User: Which surface of the target, cytochrome b562 from an unclassified Marinomonas, does this nanobody (VHH) cover? Here are the two sequences I'm starting from.
Target: MKRFFATCVCLISTTAFAQGSCEETNLYQYMEDLKTELKSFSFEVKKGDLAQAGTRIDLMKSLLSQSRDEEPFLFREKGLEGEELTLRQSQYQKGIDRLIGQFEKIESAIEKNDAAQVKALLSDVGKSRKKGHRAFNGDC
Starting nanobody: DVQLVESGGGLVQPGGSLRLSCAASESIPSRDLMAWYRQGPGEQRELVAVIIGPDPTFYADSVKGRFTISRDNAKNMVYLLMSNLRPEDTAVYYCNRRSSKPWGQGTQVTVSS

In silico complex, binder last:
Amino acid sequence: MKRFFATCVCLISTTAFAQGSCEETNLYQYMEDLKTELKSFSFEVKKGDLAQAGTRIDLMKSLLSQSRDEEPFLFREKGLEGEELTLRQSQYQKGIDRLIGQFEKIESAIEKNDAAQVKALLSDVGKSRKKGHRAFNGDC
Amino acid sequence: DVQLVESGGGLVQPGGSLRLSCAASESIPSRDLMAWYRQGPGEQRELVAVIIGPDPTFYADSVKGRFTISRDNAKNMVYLLMSNLRPEDTAVYYCNRRSSKPWGQGTQVTVSS
């Protein structure tokens, strides 16, 4: 039954983008951009410049939303398929959604000019990112 | 090290259109993030649109459906096509790769009858 779908489609350059390394993925680039923004955000919070820090929130949420639609390279590297892939992808997306929710709370705390709450919530973001890296990044 | 120069602003009547350009001094990595921001008189700078790789990924609610971000990597250009302009779109517009880098001079857009 499963004969050969790819009768027309060459197995050639169309797959070249996905082969290389985790650094060649869209997800890697989004996380690097997120890291850069988050470093600047953290610095501005420490300086008490909540207004400047707040201007970064929508950009960071946009990067997270794009990341949500990507498949972690680790899943391909491990050859995940079927139910296991679906489960791991769902866990990944829930982790991203949790981060988005944390930034929404930070945004609300900034609107209230509550620097102590912003710092506490930022610490929670750091913990969530570390957990996500252990769970989904592998050697990337 | 990449310098970004905004242009294309001007005075336009409500309902009009403008295309803003952002010229990069060097090639921009094809997957890199580019964004347009604006700052109105006495206001905080706000994010207007984001493009990541070839894909527009964000528009502010106030501009959704009226503004289009695009890029031409061969020309090292990023564009903001603004249509159906309103007085509240009056601002200095800036492009930037991330909101943490030094801002350029921007380009003034003024929407007034």
């Amino acid at each position: 039954m499963k004969r050969f779908f790819a009768t027309c489609v060459c197995l050639i350059s169309t797959t070249a983008f996905a082969q290389g390394s985790c650094e060649e993925t869209n997800l890697y680039q989004y996380m690097e951009d997120l890291k850069t923004e988050l470093k600047s955000f953290s610095f501005e919070v420490k300086k008490g410049d909540l207004a400047q820090a707040g201007t970064r929130i929508d950009l960071m949420k946009s990067l997270l939303s794009q990341s949500r639609d990507e498949e972690p390279f680790l899943f391909r590297e491990k050859g995940l398929e079927g139910e296991e892939l679906t489960l791991r992808q769902s866990q990944y997306q829930k982790g991203i959604d949790r981060l988005i929710g944390q930034f929404e709370k930070i945004e609300s705390a900034i609107e209230k000019n509550d620097a102590a709450q912003v710092k506490a919530l930022l610490s929670d973001v750091g913990k969530s990112r570390k957990k996500g890296h252990r769970a989904f990044n592998g050697d990337c | 090290d990449v310098q970004l120069v905004e242009s294309g602003g001007g005075l336009v009547q409500p309902g009009g259109s403008l295309r803003l350009s952002c010229a990069a001094s060097e090639s921009i990595p094809s997957r890199d993030l580019m964004a347009w921001y604006r700052q109105g008189p006495g206001e905080q700078r706000e994010l207007v649109a984001v493009i990541i790789g070839p894909d527009p990924t964000f528009y502010a609610d106030s501009v959704k459906g009226r503004f289009t971000i695009s890029r031409d990597n061969a020309k090292n250009m990023v564009y903001l096509l603004m249509s159906n302009l309103r007085p509240e779109d009056t601002a200095v517009y800036y492009c930037n790769r991330r909101s943490s880098k030094p801002w350029g001079q921007g380009t003034q857009v003024t929407v007034s009858s």

Advisor: Mostly the sides of helices, where greasy and charged residues sit close together. The target's Leu59 and Leu63, with Tyr30 nearby, form an apolar patch, while its Asp33, Glu37, Arg56 and Asp58 supply charge around it. On the nanobody, Leu33 (CDR1), Val50 and Ile52 (CDR2) and the framework residue Leu47 meet the apolar part. Phe58, also in CDR2, lies against the target's Asp58, and Thr57 hydrogen-bonds to its Ser62. In CDR3, Arg98 forms a salt bridge with the target's Asp33, and Ser99 hydrogen-bonds to Glu37 and Arg56. Numbers simply count along each chain, so they differ from standard antibody numbering.

All of this is computed, not measured: the structures are models, and the effect of each sequence change is inferred from how a structure prediction model scores the interface. Whether any of these proteins really binds is unknown.

User: Take S100K first. What does that CDR3 serine do, and what happens when it becomes lysine?

Advisor: Ser100 makes only slight contact with the target's Thr36, Glu37 and Arg56. The swap is predicted to diminish binding, so the parent sequence stays as it was. Lys100 has no reliably modelled position. A likely factor is that lysine is much larger than serine and brings a positive charge near the target's Arg56.

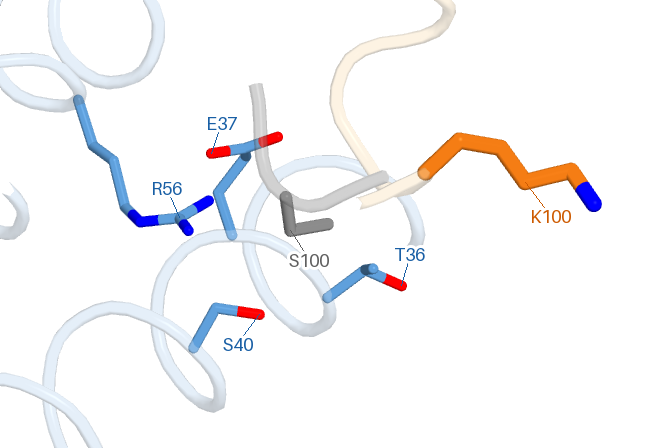
Close-up of S100K, with the old side chain in gray, the new one in orange and the target's Thr36, Glu37, Ser40 and Arg56 in blue. The close-ups each come from a single predicted structure, whose polar contacts are dashed; the text counts only contacts that most of the models share.

User: And I52A, in CDR2?

Advisor: Ile52 rests against the ring of the target's Tyr30. With alanine there, the variant is expected to be a weaker binder, and the parent sequence is kept. The model doesn't place Ala52 with confidence. Alanine is apolar too, but far smaller, so it probably gives up much of the greasy contact that isoleucine offers.

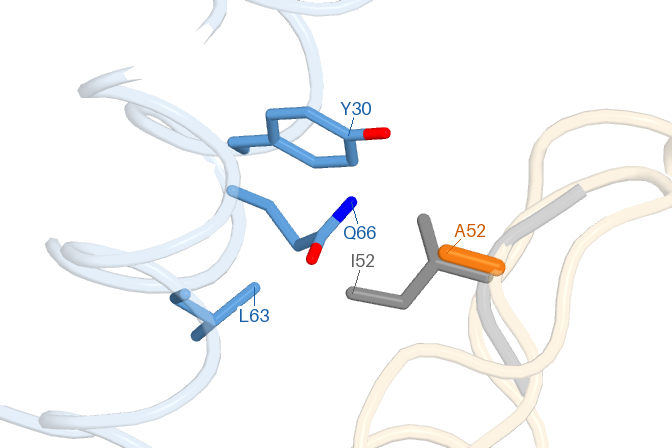
Close-up of I52A beside the target's Tyr30, Leu63 and Gln66.

User: Next, two swaps together: P29L in CDR1 and K101Q in CDR3. Do those residues touch anything?

Advisor: Neither Pro29 nor Lys101 has a steady contact with the target. Even so, the pair outperforms the parent sequence in silico and becomes the new parent. Leu29 and Gln101 show no steady contacts either. The one listed change is elsewhere: the nanobody's Asp32 no longer sits close to the target's Asp33, a pairing of like charges that would be unfavorable. That may contribute, but the contacts don't really explain the gain, nor do they show which swap matters.

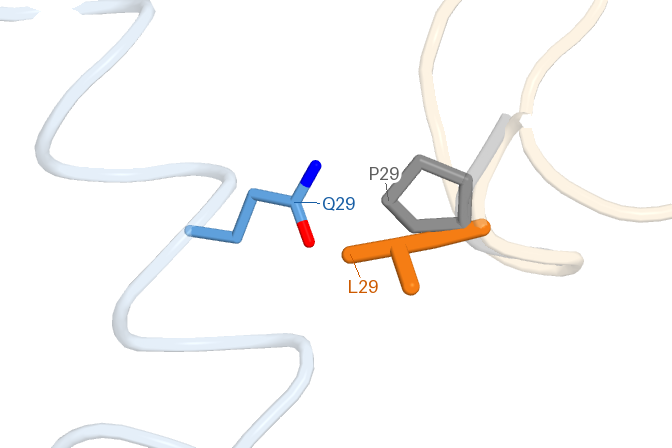
Close-up of P29L, with the target's Gln29.

User: From that new parent, what about V50G with I52T?

Advisor: Both are apolar CDR2 residues. Val50 lies on the target's Leu59, and Ile52 now reaches Tyr30, Ser62, Leu63 and Gln66. Binding is predicted to diminish, and by a wide margin, so neither swap is carried forward. Neither Gly50 nor Thr52 is confidently positioned. The pair removes apolar surface that faces leucines, which probably hurts, though the two losses can't be separated here.

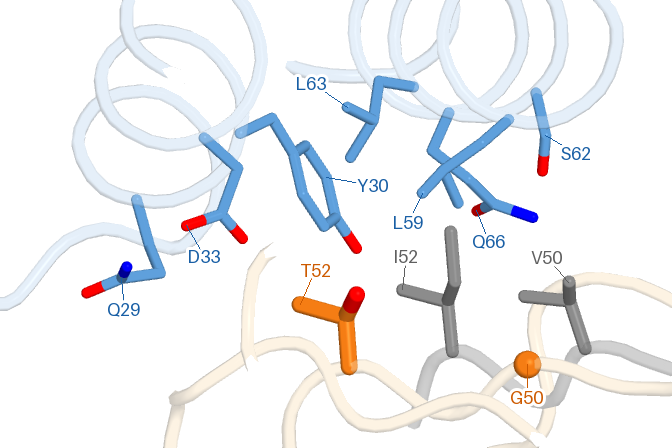
Close-up of V50G and I52T, with the target's Tyr30, Leu59, Leu63 and Gln66 among the residues drawn.

User: Then R98P and S99T, side by side in CDR3. Arg98 has that salt bridge, doesn't it?

Advisor: Yes, with the target's Asp33, and its side chain also lies against that residue. Ser99 hydrogen-bonds to Glu37. Despite this, the double variant is predicted to bind about as well as the parent sequence, which is retained. Pro98 now leans on the target's Leu59, and Thr99 sits against Asp33 and Thr36. Perhaps the new contacts make up for the lost charge pairing, but with two swaps at once, one could also be masking the other.

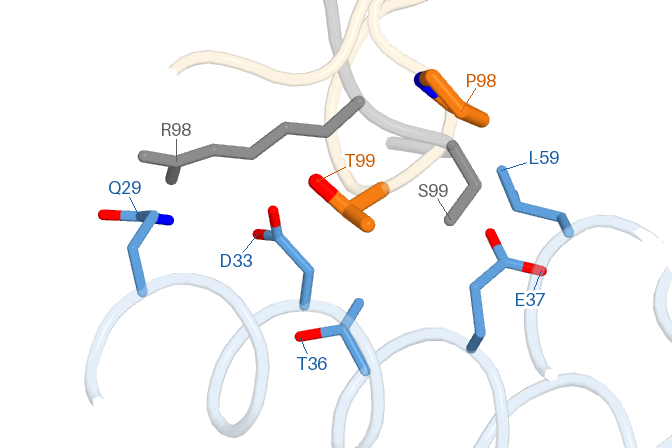
Close-up of R98P and S99T, with the target's Asp33, Thr36, Glu37 and Leu59 among the residues drawn.

User: What if Leu33 in CDR1 becomes a larger apolar residue, L33F?

Advisor: Leu33 nestles against the target's Leu59 and Leu63. Phenylalanine keeps the greasy character, yet the variant is expected to be a much weaker binder, and leucine stays. Phe33 isn't placed with any confidence. Since both residues are apolar, size is the likelier problem: the aromatic ring may be too bulky for this spot.

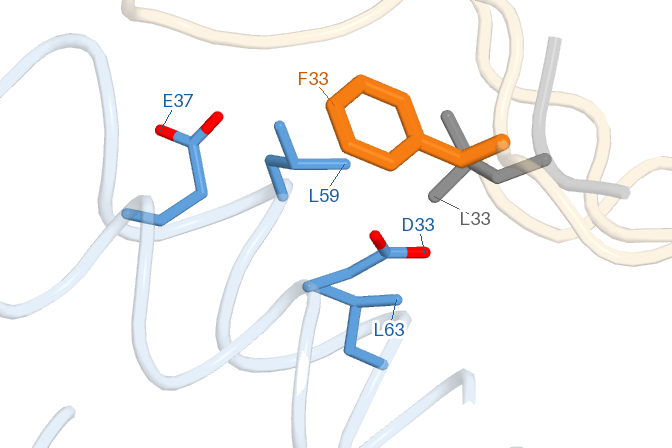
Close-up of L33F, with the target's Asp33, Glu37, Leu59 and Leu63.

User: Now V50F together with S99K, one in CDR2 and one in CDR3.

Advisor: In the parent sequence, Val50 covers the target's Leu59 and Ser99 hydrogen-bonds to its Glu37. The combination underperforms badly in silico and is dropped. Neither Phe50 nor Lys99 settles into a dependable position. Both new side chains are considerably larger than the ones they replace, so crowding is a reasonable guess, but this pair alone can't say which swap does the damage.

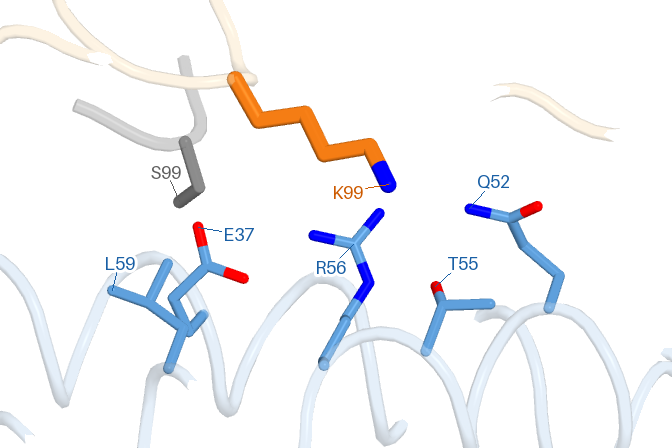
Close-up of S99K, with the target's Glu37, Gln52, Thr55, Arg56 and Leu59.

User: Back to position 98, alone this time: R98G. That takes away the whole side chain.

Advisor: And with it the salt bridge to the target's Asp33. Still, the swap is predicted to boost binding, and R98G joins the parent sequence. Gly98 itself only grazes Glu37 and Leu59. The gain in contacts is two residues along, where the nanobody's Ser100 now hydrogen-bonds to the target's Ser40 and Arg56. The likely reading is that a tiny residue at 98 lets the neighboring loop sit better, and that this is worth more than the salt bridge.

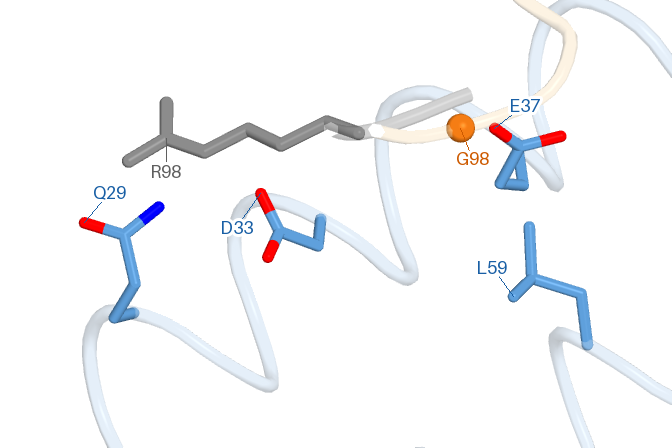
Close-up of R98G, with the target's Gln29, Asp33, Glu37 and Leu59.

User: Phe58 in CDR2 sits against an aspartate. Would a polar residue, F58N, suit it better?

Advisor: Phe58 does lie on the target's Asp58, so the idea is natural. The variant, however, is expected to be a far weaker binder, and phenylalanine remains. Asn58 has only faint contact with Asp58 and Ser62, and the nanobody's Ile52 loses its contact with Ser62. Asparagine is smaller and polar, so it probably can't replace the broad apolar surface of the ring.

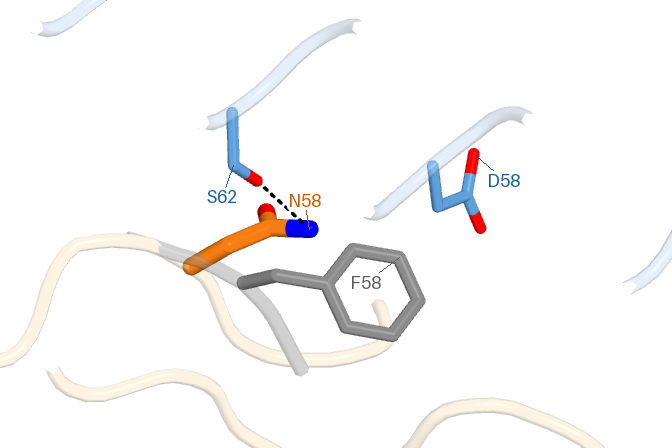
Close-up of F58N, with the target's Asp58 and Ser62.

User: Does position 98 need glycine exactly, or will G98A do?

Advisor: Gly98 touches the target's Glu37 and Leu59 only lightly, so there is little direct contact to lose. Even this small swap is predicted to diminish binding, and glycine is kept. Ala98 does gain a contact with Asp33, but the hydrogen bonds from the nanobody's Ser100 to Ser40 and Arg56 disappear. One added methyl group seems enough to disturb the arrangement, perhaps because glycine is the more flexible residue.

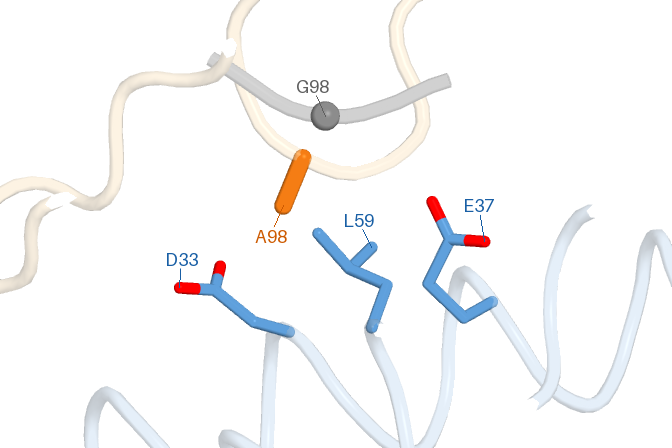
Close-up of G98A, with the target's Asp33, Glu37 and Leu59.

User: Next, I52S with S99E.

Advisor: Ile52 touches the target's Tyr30, Ser62, Leu63 and Gln66. Ser99 now hydrogen-bonds to Glu37 through its backbone, and to Glu37 and Arg56 through its side chain. Together the swaps make for a much weaker predicted binder, and the parent sequence is unchanged. Neither new residue is modelled in a trustworthy position. Serine trades apolar bulk for polarity at 52, and glutamate puts a negative charge near the target's Glu37. Either could hurt, and the pair doesn't tell them apart.

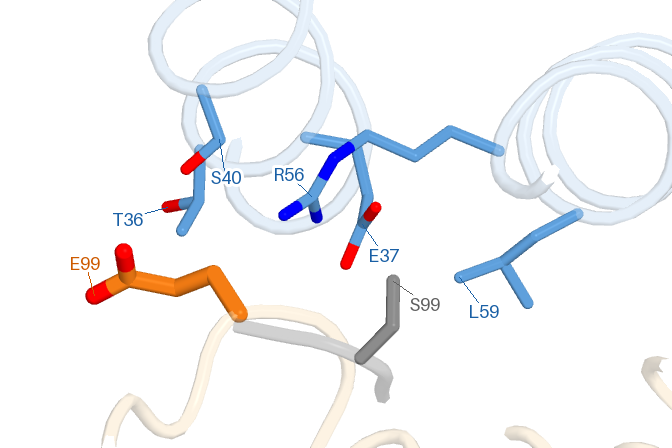
Close-up of S99E, with the target's Thr36, Glu37, Ser40, Arg56 and Leu59.

User: And S99I by itself?

Advisor: Here the same hydrogen bonds to the target's Glu37 and Arg56 are at stake, without a second swap to confuse matters. S99I falls far short of the parent sequence in silico, so serine stays. Ile99 lies against Arg56, but the listed hydrogen bonds of residue 99 are gone, as are those from Ser100 to Ser40 and Arg56. An isoleucine side chain can't hydrogen-bond, which probably makes it a poor match for these polar partners.

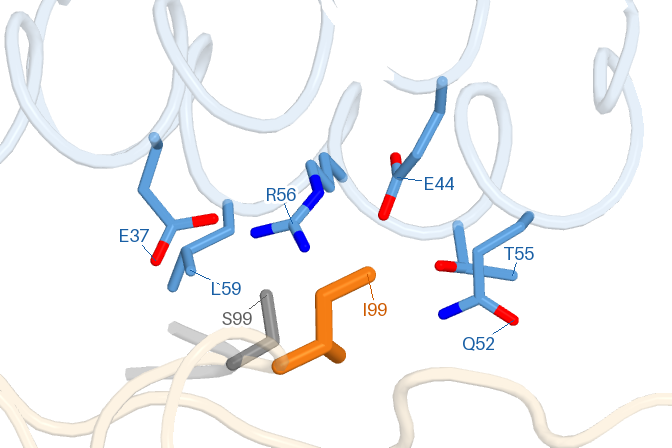
Close-up of S99I, with the target's Glu37, Gln52, Thr55, Arg56 and Leu59 among the residues drawn.

User: Lysine at 99 has only appeared alongside V50F. What does S99K do alone?

Advisor: It puts a positive charge where Ser99 hydrogen-bonds to the target's Glu37 and Arg56. On its own, the swap is predicted to diminish binding greatly, and it isn't adopted. Lys99 has no well-defined position. Attraction to Glu37 might have been expected to help, but lysine is long and Arg56 carries the same charge, so bulk and repulsion plausibly outweigh it. Lysine at 99 is therefore harmful in these predictions even without V50F.

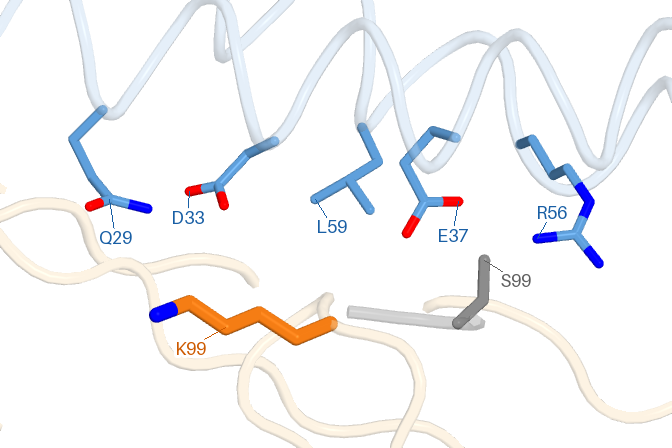
Close-up of S99K, with the target's Asp33, Glu37, Arg56 and Leu59 among the residues drawn.

User: Asparagine at 58 was polar. Does an apolar but smaller residue, F58V, work?

Advisor: Phe58 covers the target's Asp58, and Val58 still does. Yet the variant is expected to be a far weaker binder, leaving phenylalanine in place. The nanobody's Thr57 gains a hydrogen bond to Ser62, but Leu47 loses its contact with Leu59, and Ser100 loses its hydrogen bonds to Ser40 and Arg56. Being apolar is evidently not enough here; valine probably lacks the size to hold the surroundings in place.

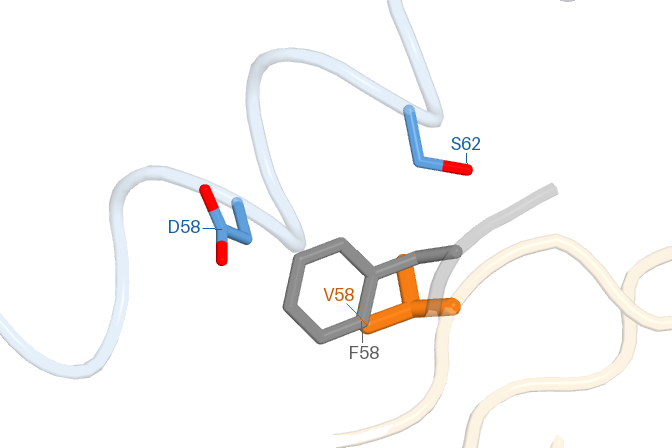
Close-up of F58V, with the target's Asp58 and Ser62.

User: Then a longer apolar residue at 58, paired with a change in CDR3: F58M and S100N.

Advisor: Phe58 contacts the target's Asp58, and Ser100 hydrogen-bonds to Ser40 and Arg56. The pair underperforms the parent sequence in silico, so both original residues stay. Met58 keeps the contact with Asp58. Asn100 keeps the hydrogen bond to Ser40 and touches Thr36, but its bond to Arg56 is no longer seen. That loss may matter, as may the missing aromatic ring; the pair can't divide the blame.

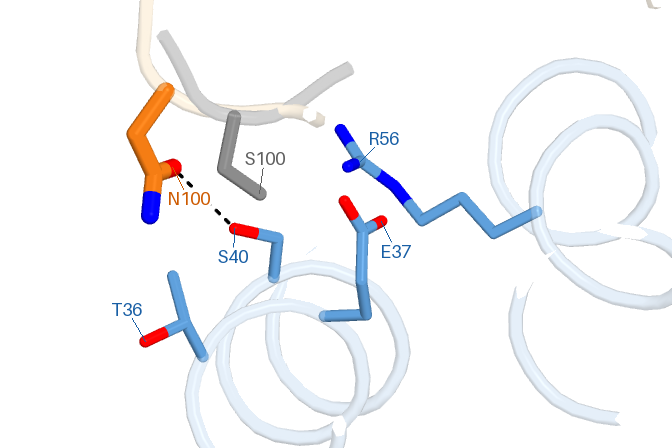
Close-up of S100N, with the target's Thr36, Glu37, Ser40 and Arg56.

User: What about T57I, next door in CDR2?

Advisor: Thr57 lies against the target's Gln66. With isoleucine, the variant outperforms the parent sequence in silico and replaces it. Ile57 still covers Gln66, while the whole predicted pose shifts. The nanobody's Leu33 now also touches Asp33, Phe58 reaches Ser62, and the backbone of Ser99 hydrogen-bonds to Gln52. Some contacts go in exchange: Arg31 leaves Asn26, and Ile52 leaves Ser62 and Leu63. Isoleucine's larger apolar surface probably suits this edge, though the shift makes a single cause hard to name.

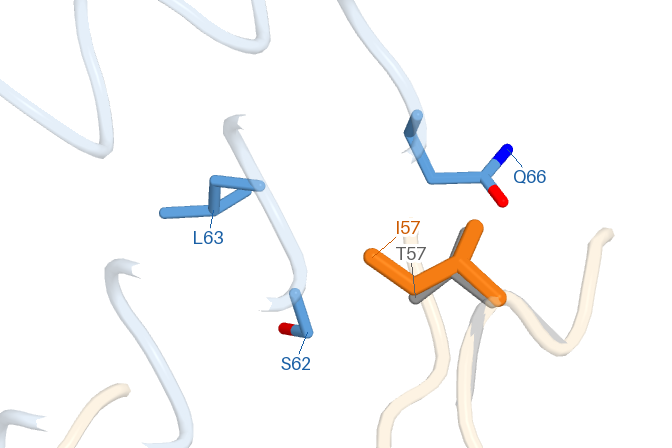
Close-up of T57I, with the target's Ser62, Leu63 and Gln66.

User: So which sequence comes out best overall?

Advisor: The one that now carries P29L, K101Q, R98G and T57I. It is predicted to bind far better than the starting nanobody, and its modelled interface is confident.
Best design: DVQLVESGGGLVQPGGSLRLSCAASESILSRDLMAWYRQGPGEQRELVAVIIGPDPIFYADSVKGRFTISRDNAKNMVYLLMSNLRPEDTAVYYCNRGSSQPWGQGTQVTVSS

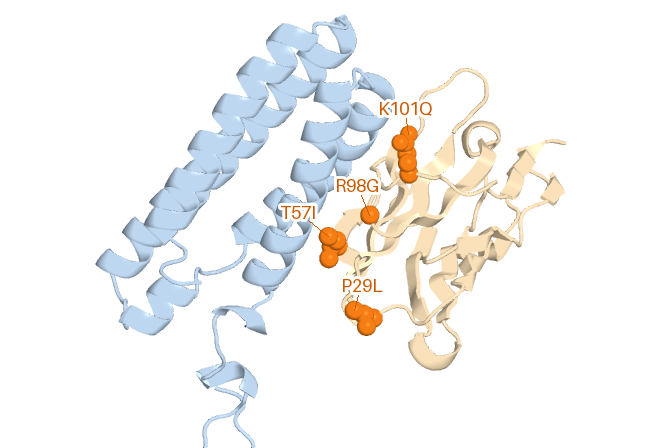
The whole predicted complex, with the target in pale blue, the nanobody in pale orange and the side chains that differ from the start as orange spheres.

User: What does this target want from a binder, then?

Advisor: The predictions favor a snug apolar center with a small, polar CDR3 beside it. On the nanobody, Leu33, Leu47 and Val50 cover the target's Leu59, and Leu33 also meets Leu63. Keep leucine at 33, since phenylalanine fares much worse. Val50 looks well suited, but glycine and phenylalanine were tried there only in pairs. Position 52 favors a full-sized apolar side chain against the target's Tyr30: alanine alone is worse, and threonine and serine appear only in pairs that do badly.

Position 58 favors phenylalanine. Asparagine and valine are much worse, and methionine is worse in a pair, so both size and the ring may count. At 57, isoleucine is preferred to threonine.

In CDR3, glycine at 98 beats both arginine and alanine, so a salt bridge to the target's Asp33 isn't worth pursuing for its own sake. Serine at 99 meets Glu37, Gln52 and Arg56 with hydrogen bonds. Avoid lysine or isoleucine there, and be wary of glutamate, seen only in a losing pair; threonine is tolerated alongside Pro98. Serine also looks best at 100, where lysine is worse and asparagine is in doubt because it came with F58M. Leu29 and Gln101 are worth keeping as a pair, but how they help remains open.